# Tuning a minibinder against a DUF2442 protein

The target was a DUF2442 domain-containing protein from unclassified Bacteroidota.

Target sequence: MAILHVTEVEVASAENYELNVRFDDGTRRRVRLGALLEGCFAPLRDPERFAEVYVAAPGVPTWPTTVKPEGAPDEEAMELDLAPEALKEAPGEELPQRSVSAA

Starting binder sequence: NNIEVSEYTFEVEGVKVLLVIETDYEEKIAKVILFIKKPSGREIPHLVGESEDYYNMTDEEIIDHVIELVKEYYVQ

All structures and effects on binding described here were computed, and none has been checked by experiment.

## 1. Y73W

Binder Y73, on helix 2, lay against target I3, H5, V60 and P84 and hydrogen-bonded to the backbone of target L4. Replacing it with tryptophan was predicted to be strongly deleterious, so the starting design remained the current lead.

The variant had no reliable binding pose. Tryptophan is bulkier and lacks tyrosine's hydroxyl, so it may have disturbed both the fit and the hydrogen bond.

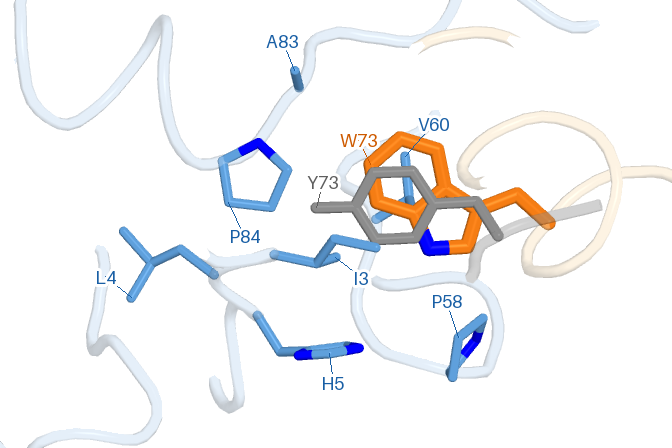
Y73W is shown with the old side chain in gray, the new one in orange, and target residues including I3, H5, V60 and P84 in blue. Each close-up shows one of several predicted models, with close polar atoms joined by dashes; a bond that most other predictions lack is treated as absent in the text.

## 2. E50Q

On strand 4, binder E50 sat close to another negative charge, target E38. Its substitution with glutamine was predicted to be neutral and was not kept.

Q50 removed the charge pairing and touched target L36, while binder H65 gained packing against target E85. Any repulsion from E50 had apparently cost little.

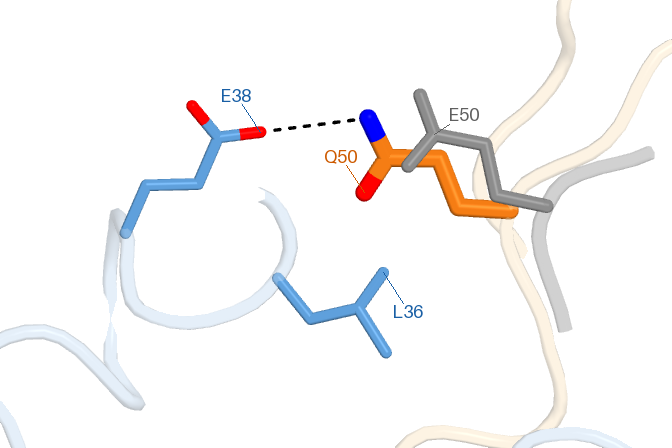
E50Q is shown with target L36 and E38.

## 3. E43V

Binder E43, also on strand 4, had no consistent partner on the target. A valine here was about level with the current lead by the score, and glutamate stayed.

V43 only grazed target M78, probably too lightly to matter. Binder H65 also traded its packing on target M1 for packing on E85.

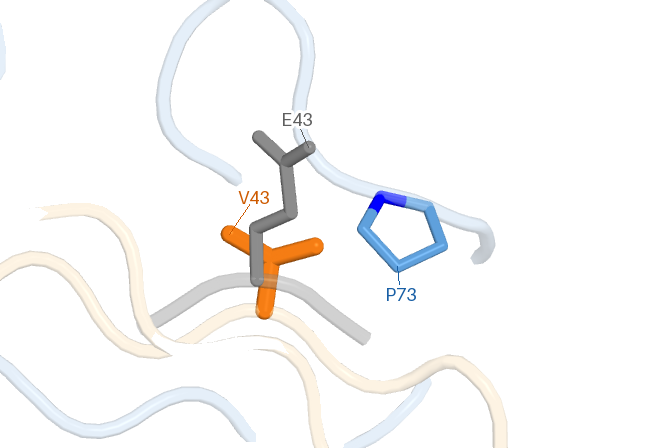
E43V is shown with target P73.

## 4. L69Y and Y74L

This step changed two residues on binder helix 2: L69, which rested on target I3, and Y74, which hydrogen-bonded to target D81. The pair was computed to be highly unfavorable and was dropped.

The complex could not be modeled with confidence. Tyrosine might have crowded target I3, and a leucine side chain cannot hydrogen-bond to D81, but the two effects could not be separated.

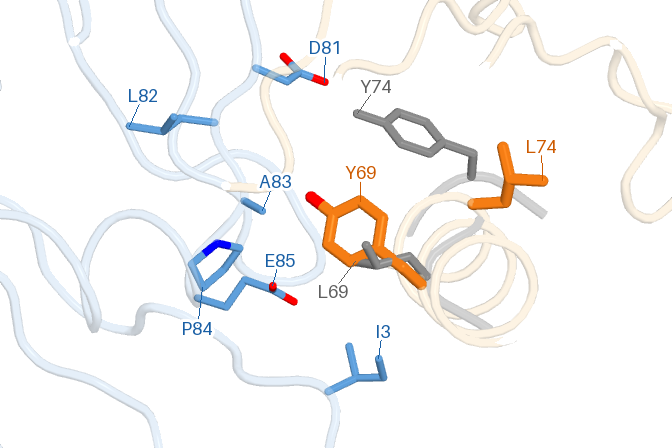
The L69Y and Y74L variant is laid onto the earlier design's pose, with target residues including I3, D81 and E85.

## 5. H46R

Binder H46, on strand 4, lay against target D81 and A83 and hydrogen-bonded to the A83 backbone. The arginine variant was inferior by the score and was set aside.

No trustworthy pose emerged to explain why. An acidic neighbor on the target was evidently not enough to make arginine suitable.

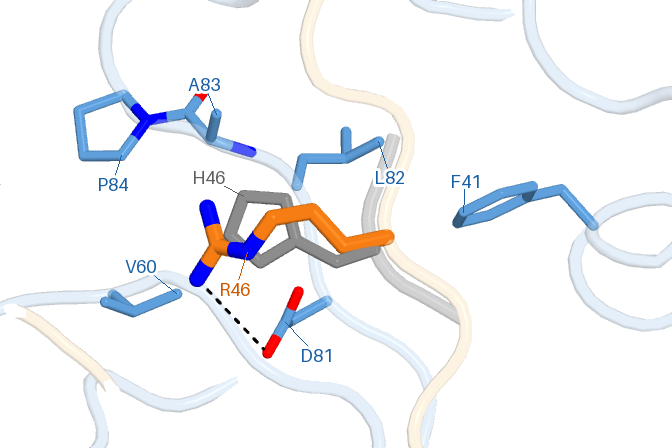
H46R is shown with target F41, V60 and D81 through P84.

## 6. L69I

Binder L69, the helix 2 leucine against target I3, was exchanged for its isomer isoleucine. The substitution was predicted to be severely deleterious, and leucine was retained.

The binder's placement was too uncertain to read contacts from. Isoleucine branches nearer the backbone and is less suited to helices, which could have upset either local packing or the helix itself.

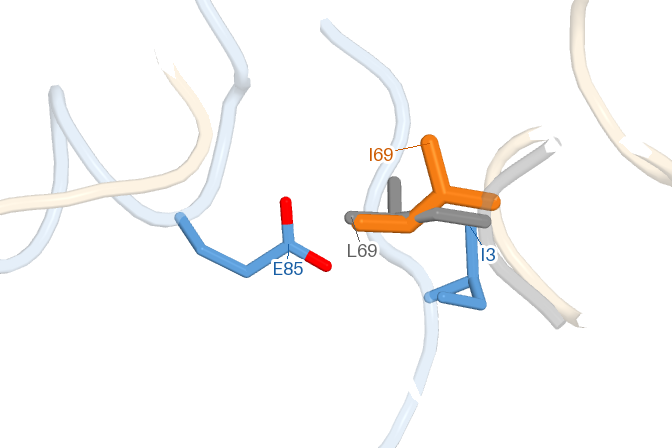
L69I is shown with target I3 and E85.

## 7. H46W and H65G

Two binder histidines were replaced together: H46, beside target D81 and A83, and H65 on helix 2, which touched target M1 and hydrogen-bonded to E85. The variant was far inferior by the score, leaving the starting design as the current lead.

There was no dependable pose. Tryptophan may have been too bulky, while glycine removed a side chain and may have loosened the helix. Either or both could have been responsible.

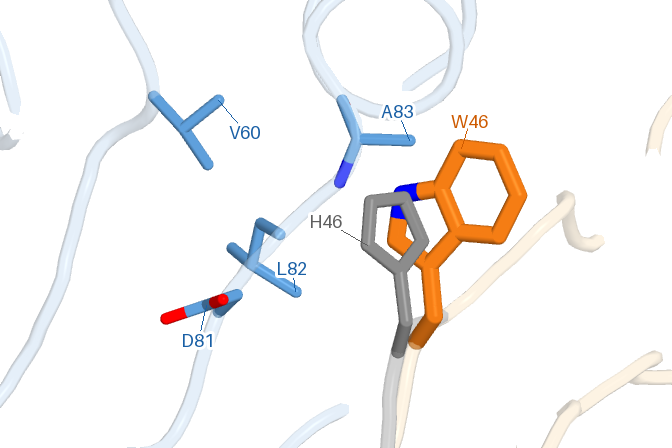
H46W is shown with target V60, D81, L82 and A83.

## 8. P45I

Binder P45, on strand 4, contacted target C40, F41 and L80 and shared a backbone hydrogen bond with target D81. Isoleucine here was computed to be favorable, and this variant became the current lead.

I45 kept those contacts, reached target M78 and added a backbone hydrogen bond to target E79. Binder E43 also began packing against M78 and pairing with the E79 backbone, although binder H46 lost its bond to target A83.

Proline has no backbone NH to donate, so it had probably cut short the pairing between the binder and target strands. Isoleucine supplies that NH, favors strands and suits a hydrophobic patch.

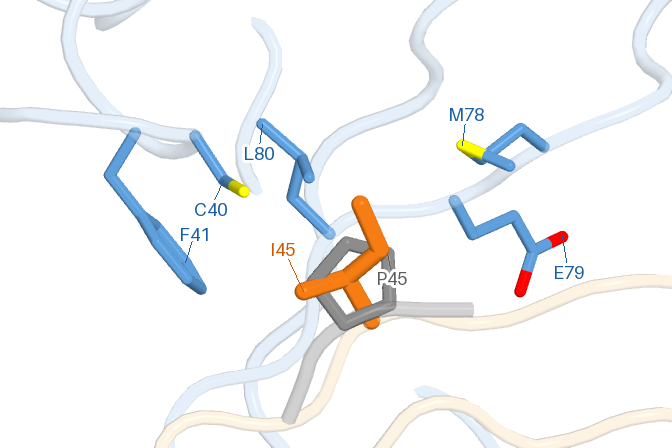
P45I is shown with target C40, F41, M78, E79 and L80.

## 9. Y73W with I45 present

Binder Y73, which contacted target I3, H5, V60 and P84 and bonded to the L4 backbone, was changed to tryptophan in the new background. This was computed to be strongly unfavorable and was not carried forward.

W73 kept target I3, V60 and P84 and reached P58 and A83, but lost H5 and the bond to L4. Binder H46 gained a hydrogen bond to target D81, while binder I44 stopped packing there. Together with step 1, this suggested that extra ring surface could not replace tyrosine's shape and hydroxyl.

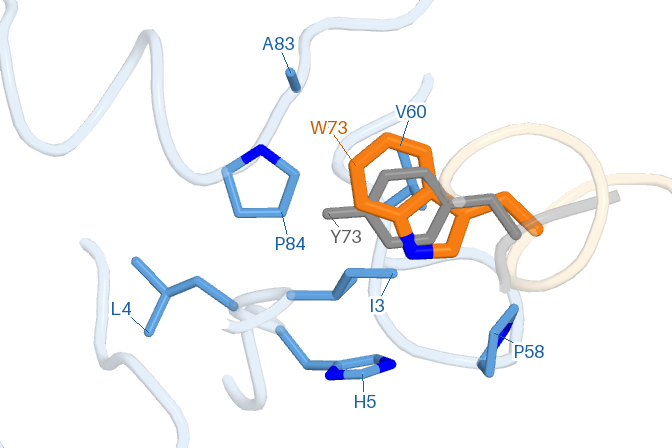
Y73W is shown with target I3, L4, H5, P58, V60, A83 and P84.

## 10. H46R with I45 present

In the current lead, binder H46 still rested against target D81 and A83, now without a hydrogen bond. Arginine was predicted to be deleterious, so histidine stayed.

R46 preserved the packing and formed a salt bridge with target D81. However, binder I44 lost contact with D81, and binder H65 lost its hydrogen bond to target E85. Accommodating the long, charged side chain may have cost more than the salt bridge returned.

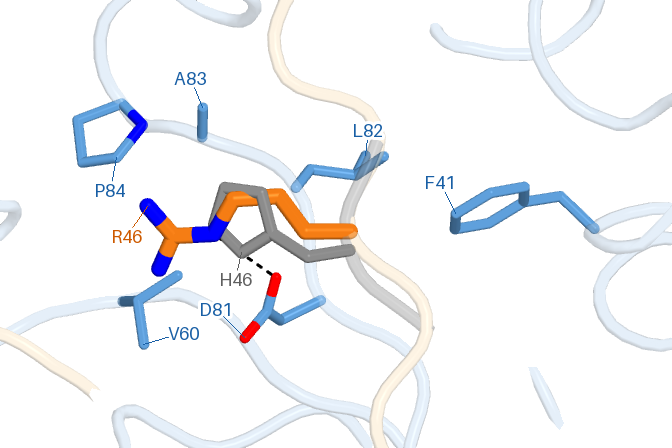
H46R is shown among target residues including D81, L82 and A83.

## 11. E43K and V48I

Both substitutions fell on binder strand 4. E43 touched target M78 and made backbone hydrogen bonds with A77 and E79, while V48 only brushed target A83, E85 and A86. The combination was superior by the score and became the current lead.

K43 packed against target E76 and formed a salt bridge with it, keeping the M78 and E79 contacts but not the A77 bond. I48 settled against target E85, and binder I45 lost contact with target F41. Charge complementarity and fuller packing were both plausible contributors, but neither substitution was tested alone.

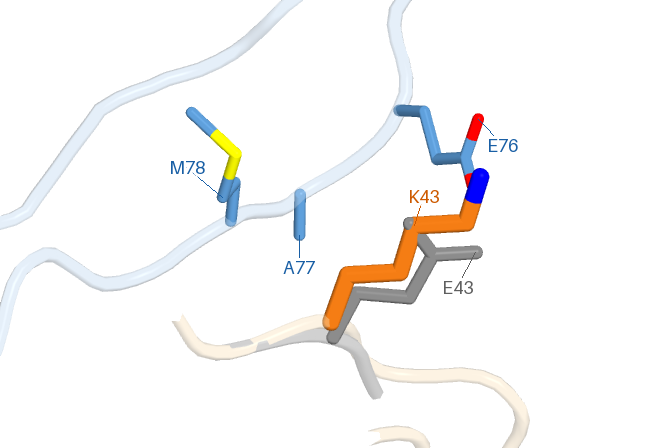
E43K is shown with target E76, A77 and M78.

## 12. H46M

Binder H46, still against target D81 and A83, was next replaced with methionine. This was predicted to be beneficial, and M46 joined the current lead.

Methionine touched the same target residues, and binder L69 regained contact with target I3, so the contacts explained little. A flexible, uncharged chain may have fitted this surface better than a rigid ring or a charged arginine.

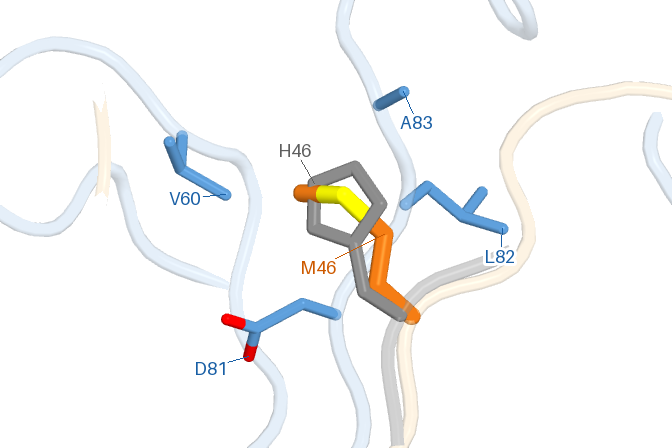
H46M is shown with target V60, D81, L82 and A83.

## 13. I48Y

Binder I48 lay against target A83 and E85 in the current lead. Tyrosine at this position was computed to be very unfavorable, and isoleucine was kept.

Despite its size, Y48 made only glancing contact with target A83, E85 and A86. Binder H65 lost its bond to target E85, and binder L69 came away from target I3. The ring probably fitted poorly and disturbed helix 2 as well.

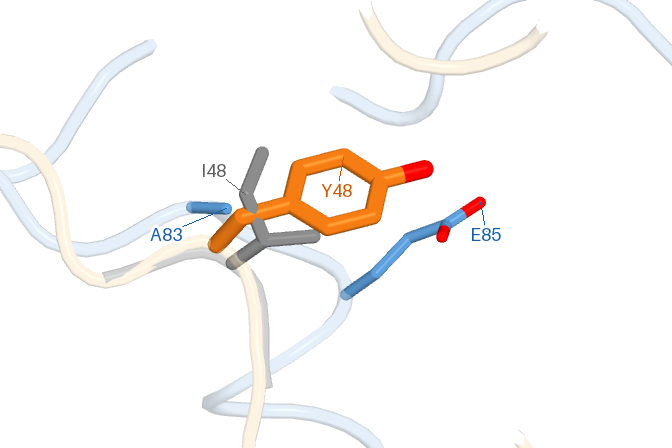
I48Y is shown with target A83 and E85.

## 14. R42T

Binder R42, on strand 4, formed a salt bridge with target E79. Threonine was predicted to be neutral, and the current lead was unchanged.

T42 scarcely reached E79, and binder F35 lost contact with target C40. Neither lost interaction appeared essential.

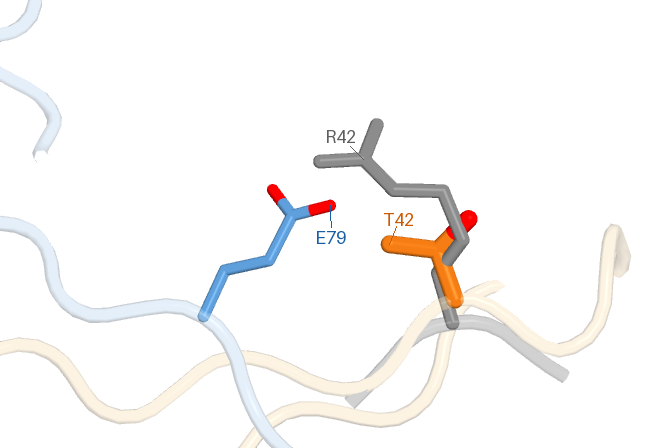
R42T is shown with target E79.

## 15. R42M

The same binder arginine, paired with target E79, was then changed to methionine. The variant was comparable to the current lead by the score and was not adopted.

M42 only skimmed target A77 and E79. As with threonine, losing the salt bridge made little difference, perhaps because water competes well for such charged groups.

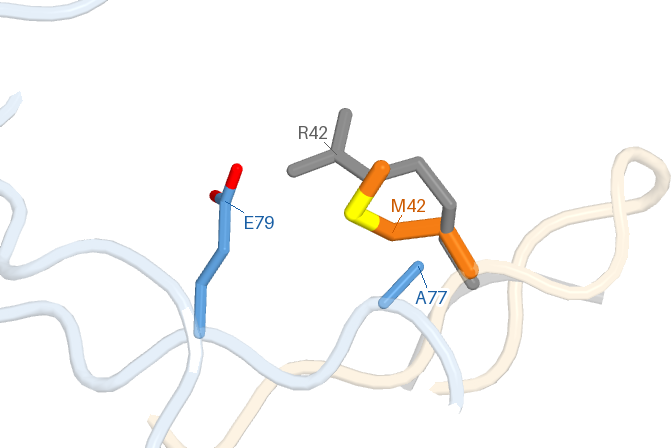
R42M is shown with target A77 and E79.

## 16. K43H

Binder K43 had a salt bridge to target E76, packing against M78 and a backbone hydrogen bond with E79. Histidine was predicted to be neutral, so lysine remained.

H43 lost the salt bridge but lay against target E76 and M78 and kept the backbone bond. Strand pairing and packing therefore seemed to matter more here than a positive charge.

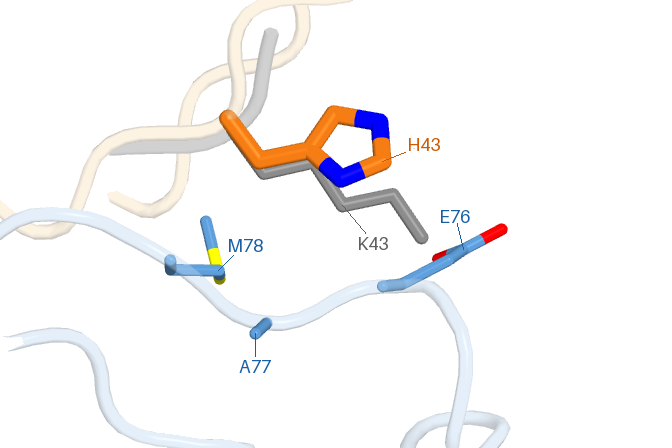
K43H is shown with target E76, A77 and M78.

## The final design and what the predictions favored

The best design came from step 12 and carried E43K, P45I, H46M and V48I. It was far superior to the starting design by the score, and its interface was predicted with confidence.

Final binder sequence: NNIEVSEYTFEVEGVKVLLVIETDYEEKIAKVILFIKKPSGRKIIMLIGESEDYYNMTDEEIIDHVIELVKEYYVQ

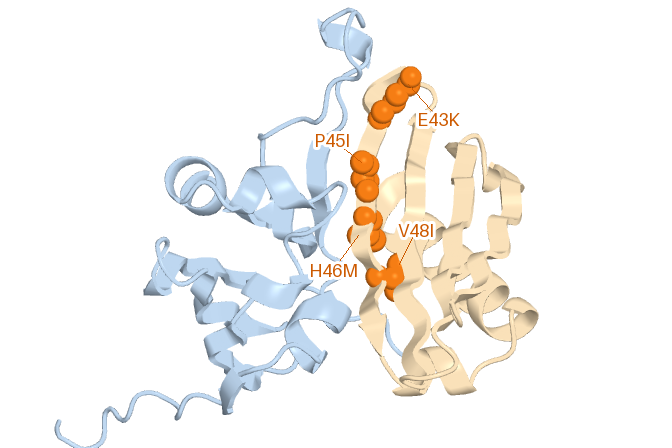
The final complex is shown with the target in pale blue, the binder in pale orange and the side chains that differ from the start as orange spheres.

The predictions favored a binder strand paired with the target backbone at E79, D81 and A83, through binder positions 43, 45 and 47. Along it they preferred nonpolar side chains: isoleucine at 45 against target C40, F41, M78 and L80, and methionine at 46 over target D81 and A83. Isoleucine fitted at 48, though its gain over valine was never isolated. Binder L47, never varied, contacted target L36, F41 and L82.

On binder helix 2, the predictions favored keeping tyrosine at 73, with its bond to target L4, and leucine at 69 against target I3. Binder H65 and Y74 offered hydrogen bonds to target E85 and D81 and seemed worth keeping, though each was changed only alongside another substitution.

The choices to avoid, by these predictions, were proline at binder position 45, arginine at 46, tyrosine at 48, isoleucine at 69 and tryptophan at 73. Removing a charge at 42, 43 or 50 changed little, so predicted binding appeared to depend more on backbone pairing and well-fitted side chains than on those charge pairs.